Engineer: The target is a PIN family toxin component of a toxin-antitoxin system from Pseudomonadota.

Target sequence: MRIVVDTNVFVSAALKDKSLPSIALHLTTQRAVLLKSVATEKQLLEVIARPYLASLIAAATSDWFKQLMAKAELVSITEKIAACRDTTDDKFLELAVNGHADFILTGDADLLVLNPFRGIPIVAPATFVQGASR

Starting minibinder: NSIIDRLEELIEAMTIEQIEEMIKELNAILRAAKRRLRELEDLGEVSESTEEAIERIRDLIDITKILIFYFDFGLGIKQIAEAEENQ

Predicted starting complex, target first:
């Protein structure tokens, strides 16, 4: 199973070990291949470097997070996509299409409104949690 | 992180309807913040006050997305709990 997650899934998981997002991401990555692109990884690194977030992220969580990103599959983007109202979100659609993702996990309504995108489900965290319980 | 602990405690105390309304409100804030960011970037000005405003809006966008994620996860957990109670 091949998955794309919104940048803020990673950030939310990094803020607190054993939080709901951290547990969900940990369980998902044991059973699935996490996808990344140059663009999504760059955005993530820029966000976690912001001073207010950097002060909140614990060093131990940072090590686990680095190992997770090292295991993620880097996908080359050959087909560009322009579909989102917020064009900065197009990179997640590009990653999903070029990487043959099984779904996209996001809480962002600008992405969720496009569900399904070329047959790829775009799921909210609540839907993901309910599916994971079954 | 005690802030996240307080957030999770708040969500646990809320009803499904209260969580759904909070998510709706947070998405409205997110849409407004994204629109304002585009307006500031479209000005093309590189003034200190414009750059400071852009930075604050980006922080608001990031924080709002984090809140939406925690509330949405909490919603899913409460929906599971209610389904189990109804058997």
């Amino acid at each position: 199973m091949r998955i794309v997650v919104d940048t803020n899934v990673f950030v939310s998981a990094a803020l607190k070990d054993k939080s709901l997002p951290s547990i969900a991401l940990h369980l998902t990555t044991q059973r699935a291949v996490l996808l990344k692109s140059v663009a999504t990884e760059k955005q993530l690194l820029e966000v976690i470097a912001r001073p207010y977030l950097a002060s909140l992220i614990a060093a131990a969580t940072s090590d686990w997070f680095k190992q997770l990103m090292a295991k993620a599959e880097l996908v080359s983007i050959t087909e560009k996509i322009a579909a989102c109202r917020d064009t900065t979100d197009d990179k997640f659609l590009e990653l999903a299409v070029n990487g043959h993702a099984d779904f996209i996990l996001t809480g962002d309504a600008d992405l969720l409104v496009l569900n399904p995108f070329r047959g790829i489900p775009i799921v909210a965290p609540a839907t993901f949690v309910q599916g994971a319980s079954r | 992180n005690s802030i996240i602990d307080r957030l999770e405690e708040l969500i646990e105390a809320m009803t499904i309807e209260q969580i759904e309304e909070m998510i709706k409100e947070l998405n409205a804030i997110l849409r407004a913040a994204k629109r304002r960011l585009r307006e500031l970037e479209d000005l093309g000005e590189v003034s200190e006050s414009t750059e400071e405003a852009i930075e604050r809006i980006r922080d608001l966008i990031d924080i709002t997305k984090i809140l939406i994620f925690y509330f949405d996860f909490g919603l899913g957990i409460k929906q599971i709990a209610e389904a189990e109670e109804n058997q």

Analyst: All structures and binding outcomes here are computed, and none has been checked by experiment.

Engineer: The first trial makes I68R and Y70Q in binder helix 3. What happens?

Analyst: Predicted binding is weaker. I68 rests against target G107, while Y70 packs on target S12 and P21 and hydrogen-bonds to the S12 backbone. Losing that nonpolar surface may hurt, but the variant has no reliable pose to show it.

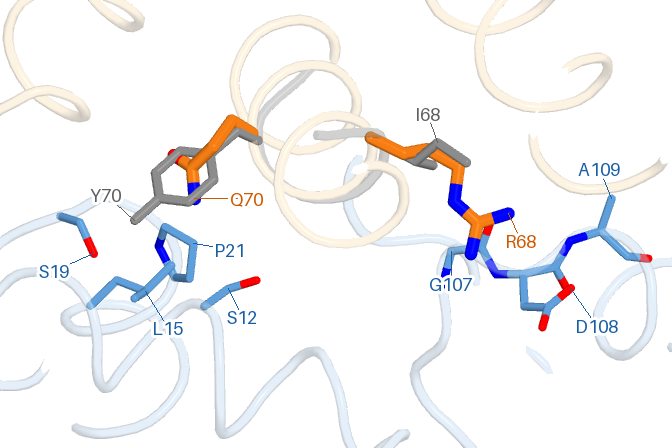
I68R and Y70Q overlaid on the earlier pose near target S12, P21 and G107, with old side chains gray, new ones orange and target residues blue. The close-ups each come from a single predicted structure, whose polar contacts are dashed; the text follows the consensus of the predictions, so the two can differ.

Engineer: What about D5S in helix 1, with D72P and I77L in helix 3?

Analyst: Predicted binding is far weaker, and the pose uncertain. Originally D5 pairs with target K16, D72 hydrogen-bonds to the target's A126 backbone, and I77 touches target L20 and V129. Serine drops the charge, and proline could distort the helix.

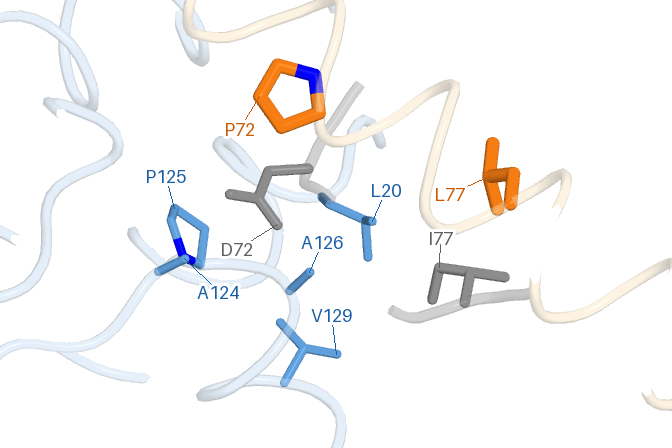
D72P and I77L beside target L20, P125, A126 and V129.

Engineer: And K34N in helix 2, with D72I?

Analyst: The pair gives far weaker predicted binding, with no dependable pose. K34 forms salt bridges with target D86, D89, D108 and D110, which neutral asparagine cannot do. Isoleucine also lacks the side-chain oxygens D72 offers target A126.

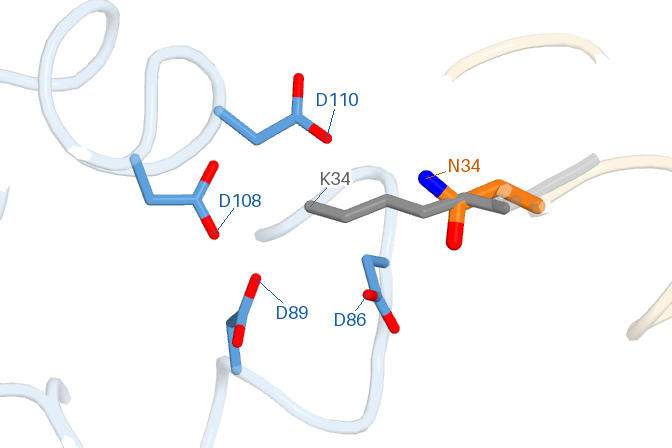
K34N among target D86, D89, D108 and D110.

Engineer: How do I66Y and D72W fare in helix 3?

Analyst: They weaken predicted binding. I66 fits against target V11 and L15, and D72 against target P125. Large rings may crowd these sites, though their placement is unresolved.

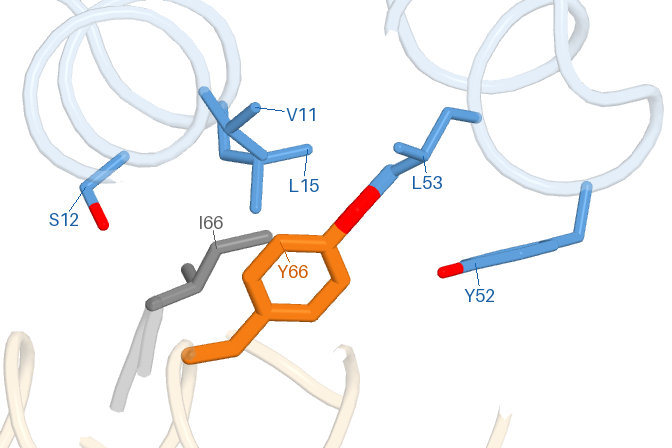
I66Y near target V11, S12 and L15.

Engineer: Suppose the replacements are K34R and Y70F.

Analyst: Predicted binding comes out weaker, without a trustworthy pose. Arginine keeps the charge but may fit the target's aspartate cluster less well. Phenylalanine removes the hydroxyl available to bond with target S12. Either could be responsible.

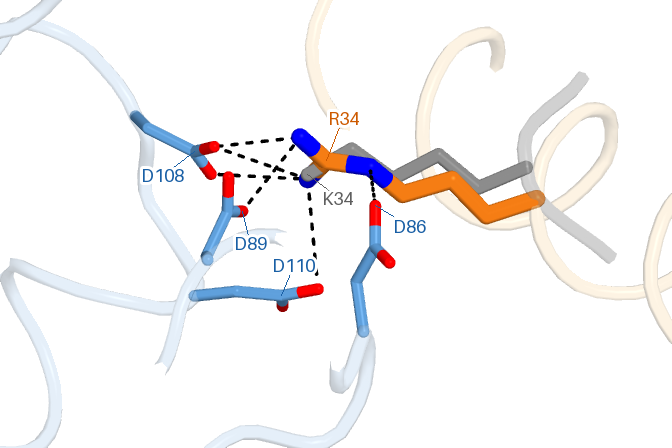
K34R with target D86, D89, D108 and D110.

Engineer: What do F69Y and F73L do in helix 3?

Analyst: They leave predicted binding weaker and the docking unclear. F69 lies on target V9 and P125, and F73 covers target L20, P21, A24, P125 and V129. This nonpolar patch may suit neither an added hydroxyl nor a smaller side chain.

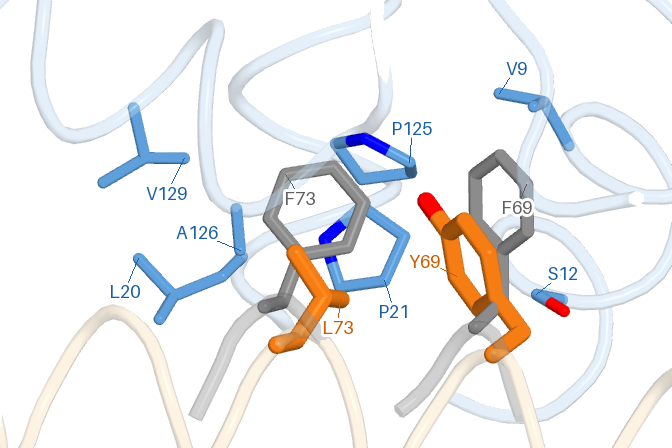
F69Y and F73L by target V9, L20, P21 and P125.

Engineer: Then F73M with I80F, farther along that helix?

Analyst: Predicted binding is weaker than for the running best, still the starting design. Methionine gives up the flat ring on that patch, and phenylalanine adds bulk where I80 meets target V129 and Q130. No firm pose separates their effects.

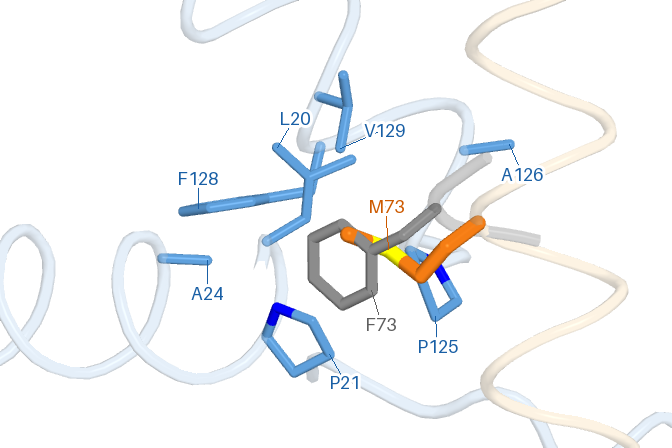
F73M facing target L20, P21, A24 and V129.

Engineer: The next trial combines N27Q in helix 2 with D59Y and I80V in helix 3.

Analyst: Predicted binding is stronger, and this becomes the running best. N27 only grazes the target, whereas the longer Q27 hydrogen-bonds to the backbone of target G107 and A109. Y59 packs on target Y52, as aspartate did, and V80 adds target S133 to its contacts. Binder R58 and K65 lose polar contacts, so the gain is a net effect shared among the replacements.

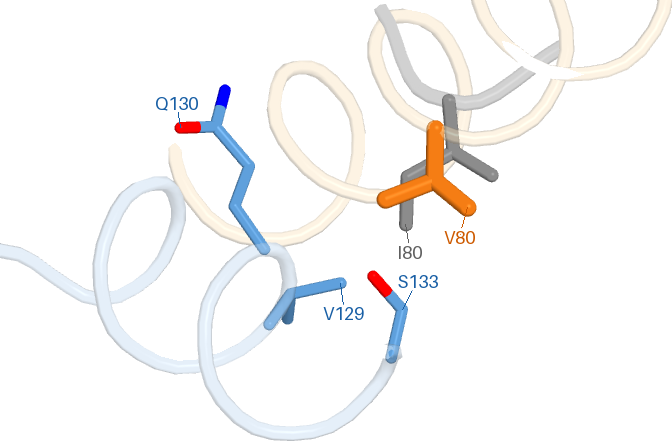
I80V alongside target V129, Q130 and S133.

Engineer: On that design, what about R35D in helix 2 and D72S?

Analyst: Predicted binding is far stronger, so both enter the running best. R35 has no lasting contact, but D35 forms a salt bridge with target R85. S72 keeps the contacts with target P125 and A126 and adds a backbone-to-backbone hydrogen bond with A126. Its small size perhaps allows a closer approach, though neither replacement is isolated.

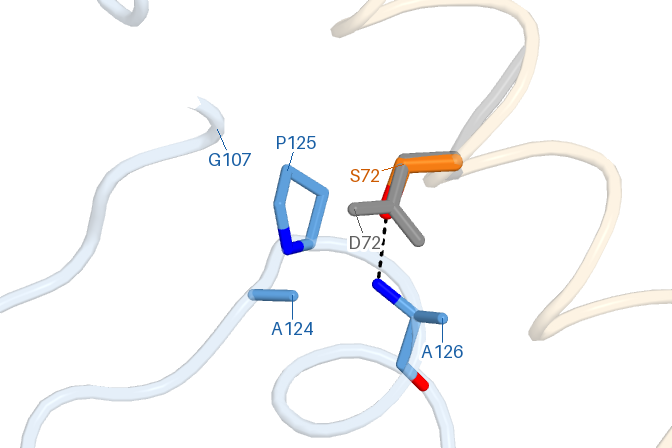
D72S next to target A124, P125 and A126.

Engineer: How about D5V, with D62E in helix 3?

Analyst: The result is far weaker predicted binding. V5 touches target K16 but cannot form a salt bridge. E62 still pairs with target R50, yet loses D62's hydrogen bond to target Y52 and its packing on Y52 and L53.

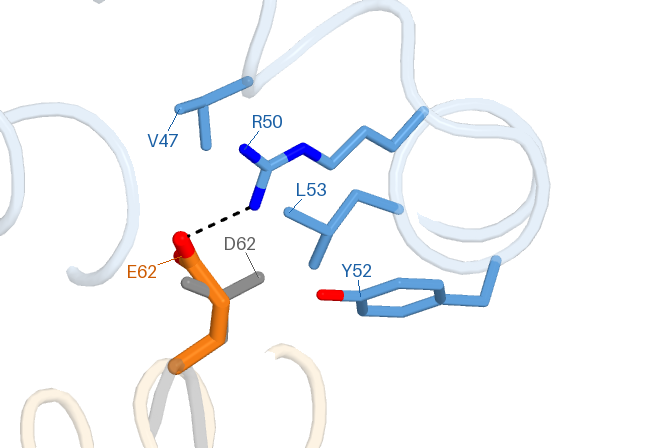
D62E near target R50, Y52 and L53.

Engineer: And D62T together with S72K?

Analyst: Here too predicted binding is far weaker, and the pose is unreliable. Threonine has no charge for target R50, and lysine may be too long where serine nestles against target P125 and A126.

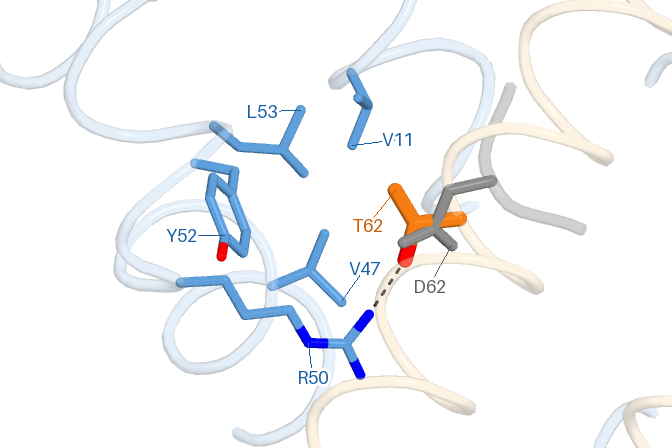
D62T by target R50, Y52 and L53.

Engineer: What comes of Y70W and I77V?

Analyst: Predicted binding is essentially unchanged, so neither is kept. W70 preserves the hydrogen bond to target S12 and shifts its packing to target K16, S19 and P21. Binder position 77 only brushes target L20 and V129 either way. The broader ring contact brings no net gain here.

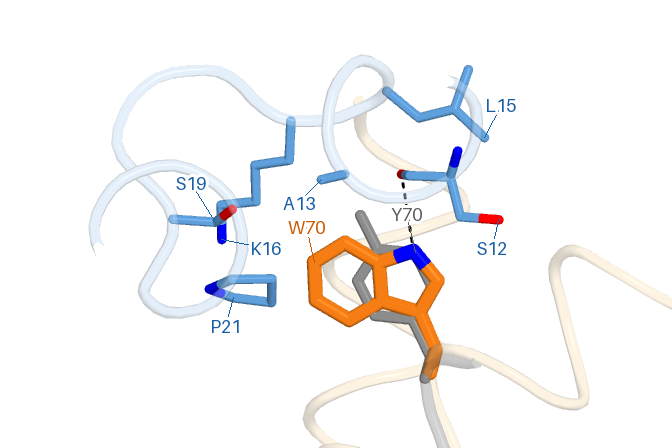
Y70W amid target S12, K16, S19 and P21.

Engineer: What if D62E comes with Q79L in helix 3?

Analyst: Predicted binding becomes far weaker. L79 trades a hydrogen bond to target Q130 for packing. E62 again holds target R50 but loses Y52 and L53. That recurring loss suggests glutamate is too long for this site.

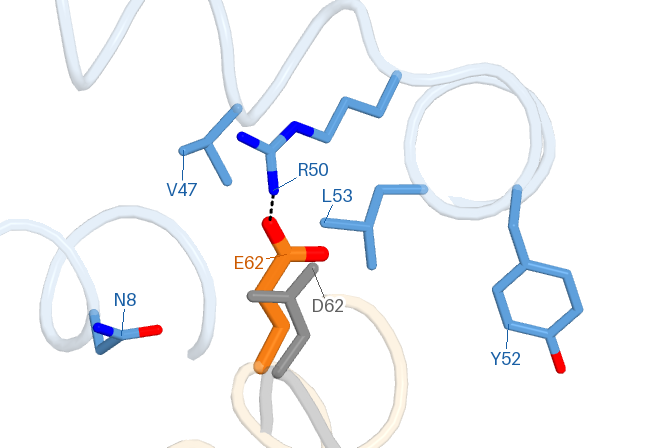
D62E with target N8, R50, Y52 and L53.

Engineer: Take L30Q, R31K and R38A, all in helix 2.

Analyst: Together they make predicted binding far weaker. K31 loses arginine's salt bridge to target D110 and its packing on target R85, while staying near R85's like charge. Binder positions 30 and 38 lose only faint contacts, but binder Q27 also lets go of target G107 and A109. Arginine's reach may help seat this helix.

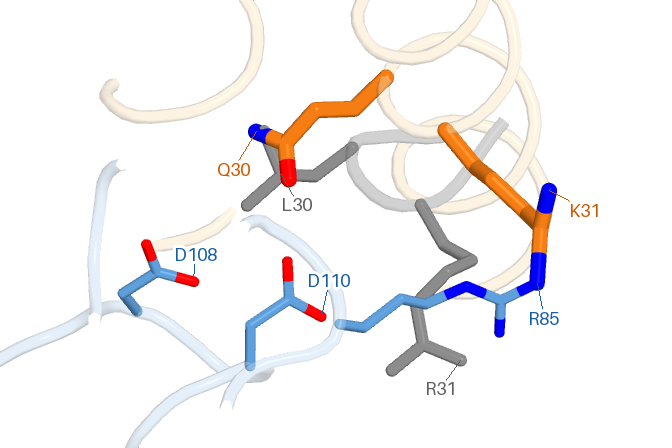
R31K and L30Q near target R85, D108 and D110.

Engineer: How does Y70W do when paired with Q79L?

Analyst: This pairing gives stronger predicted binding and becomes the running best. W70 bonds to the target's S12 backbone and spreads over target K16 and P21. L79 packs on target Q130 in place of a hydrogen bond, and binder I77 settles on target V129. Added nonpolar contact plausibly helps, but neither replacement appears alone.

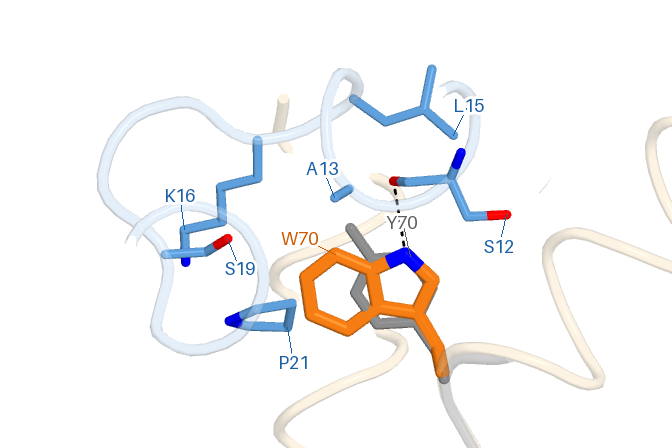
Y70W against target S12, K16 and P21.

Engineer: From there, what about L75D and I77L in helix 3?

Analyst: Predicted binding is weaker. L75 packs on target A126, which D75 hardly reaches. L77 keeps target V129, but binder F73 loses target A24. A charge probably suits this nonpolar edge poorly.

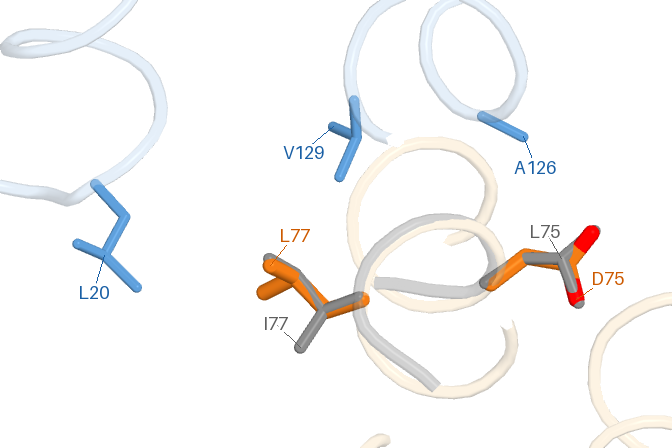
L75D and I77L beside target L20, A126 and V129.

Engineer: And N1L, in the binder's opening loop, with R38K?

Analyst: Predicted binding stays about level, and the running best stands. N1 skims target L15 and L56, and R38 skims target R85. Neither new side chain makes steady contact, so little seems to depend on these fringe contacts.

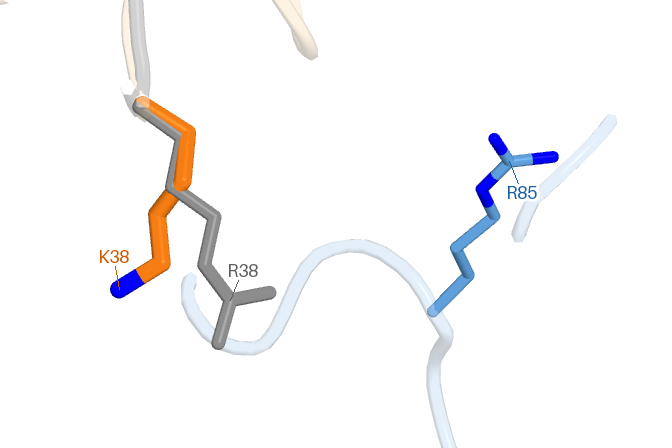
R38K near target R85.

Engineer: What follows from K24E and Q27D in helix 2, plus L79R?

Analyst: Far weaker predicted binding. D27 loses the hydrogen bonds to target G107 and A109, R79 leaves target Q130, and binder K34 loses target D110. Binder position 24 makes no steady contact either way, but added negative charge may be unwelcome near the target's acidic cluster.

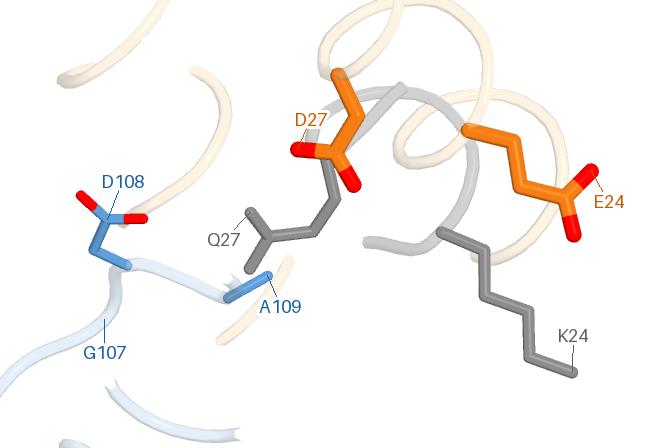
Q27D and K24E near target G107, D108 and A109.

Engineer: How do L30Y and W70S turn out?

Analyst: Predicted binding ends up far weaker. Y30 gains a hydrogen bond and packing with target D108, which leucine barely reaches. However, S70 loses tryptophan's contacts with target S12, K16 and P21, and binder F69 slips off target S12 and A13. The missing ring probably outweighs the new bond.

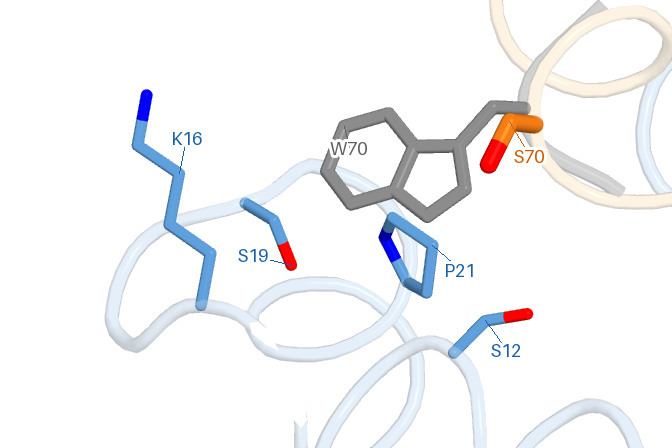
W70S by target S12, K16, S19 and P21.

Engineer: Which design is best overall?

Analyst: The one carrying N27Q, R35D, D59Y, Y70W, D72S, Q79L and I80V. Its modelled interface is confident, and its predicted binding is far stronger than at the start.

Final sequence: NSIIDRLEELIEAMTIEQIEEMIKELQAILRAAKDRLRELEDLGEVSESTEEAIERIRYLIDITKILIFWFSFGLGIKLVAEAEENQ

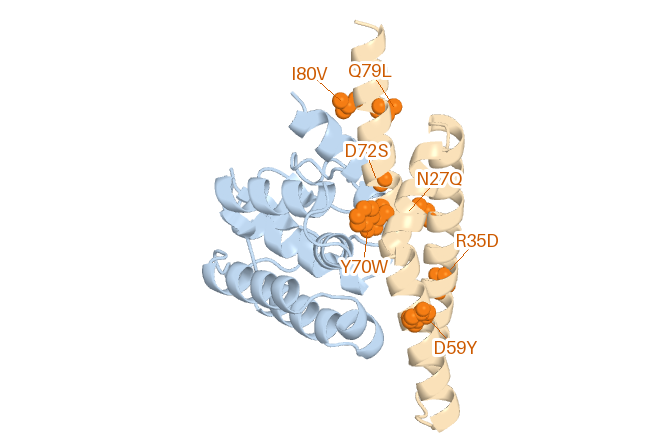
The final complex, with the target pale blue, the binder pale orange and side chains that differ from the start as orange spheres.

Engineer: What does this target want from a binder?

Analyst: The predictions favor a nonpolar face on binder helix 3: I66, F69 and F73 over the target surface around L15, P21 and P125, a large hydrogen-bonding ring at 70, and L75, I77, L79 and V80 along the target helix bearing A126 and Q130. They favor small, polar S72 beside the target's A126 backbone and short, acidic D62 at target R50 and Y52.

On binder helix 2, they favor Q27 for the backbone of target G107 and A109, R31 and K34 for the target's aspartates, and D35 for target R85. Binder D5 and E8 complement target K16.

Since replacements come in groups, individual preferences remain inferences. The predictions argue against lengthening binder residue 62, putting bulk or proline at 72, removing the rings at 70 or 73, placing acid at 27 or 75, and giving up the charge at 34.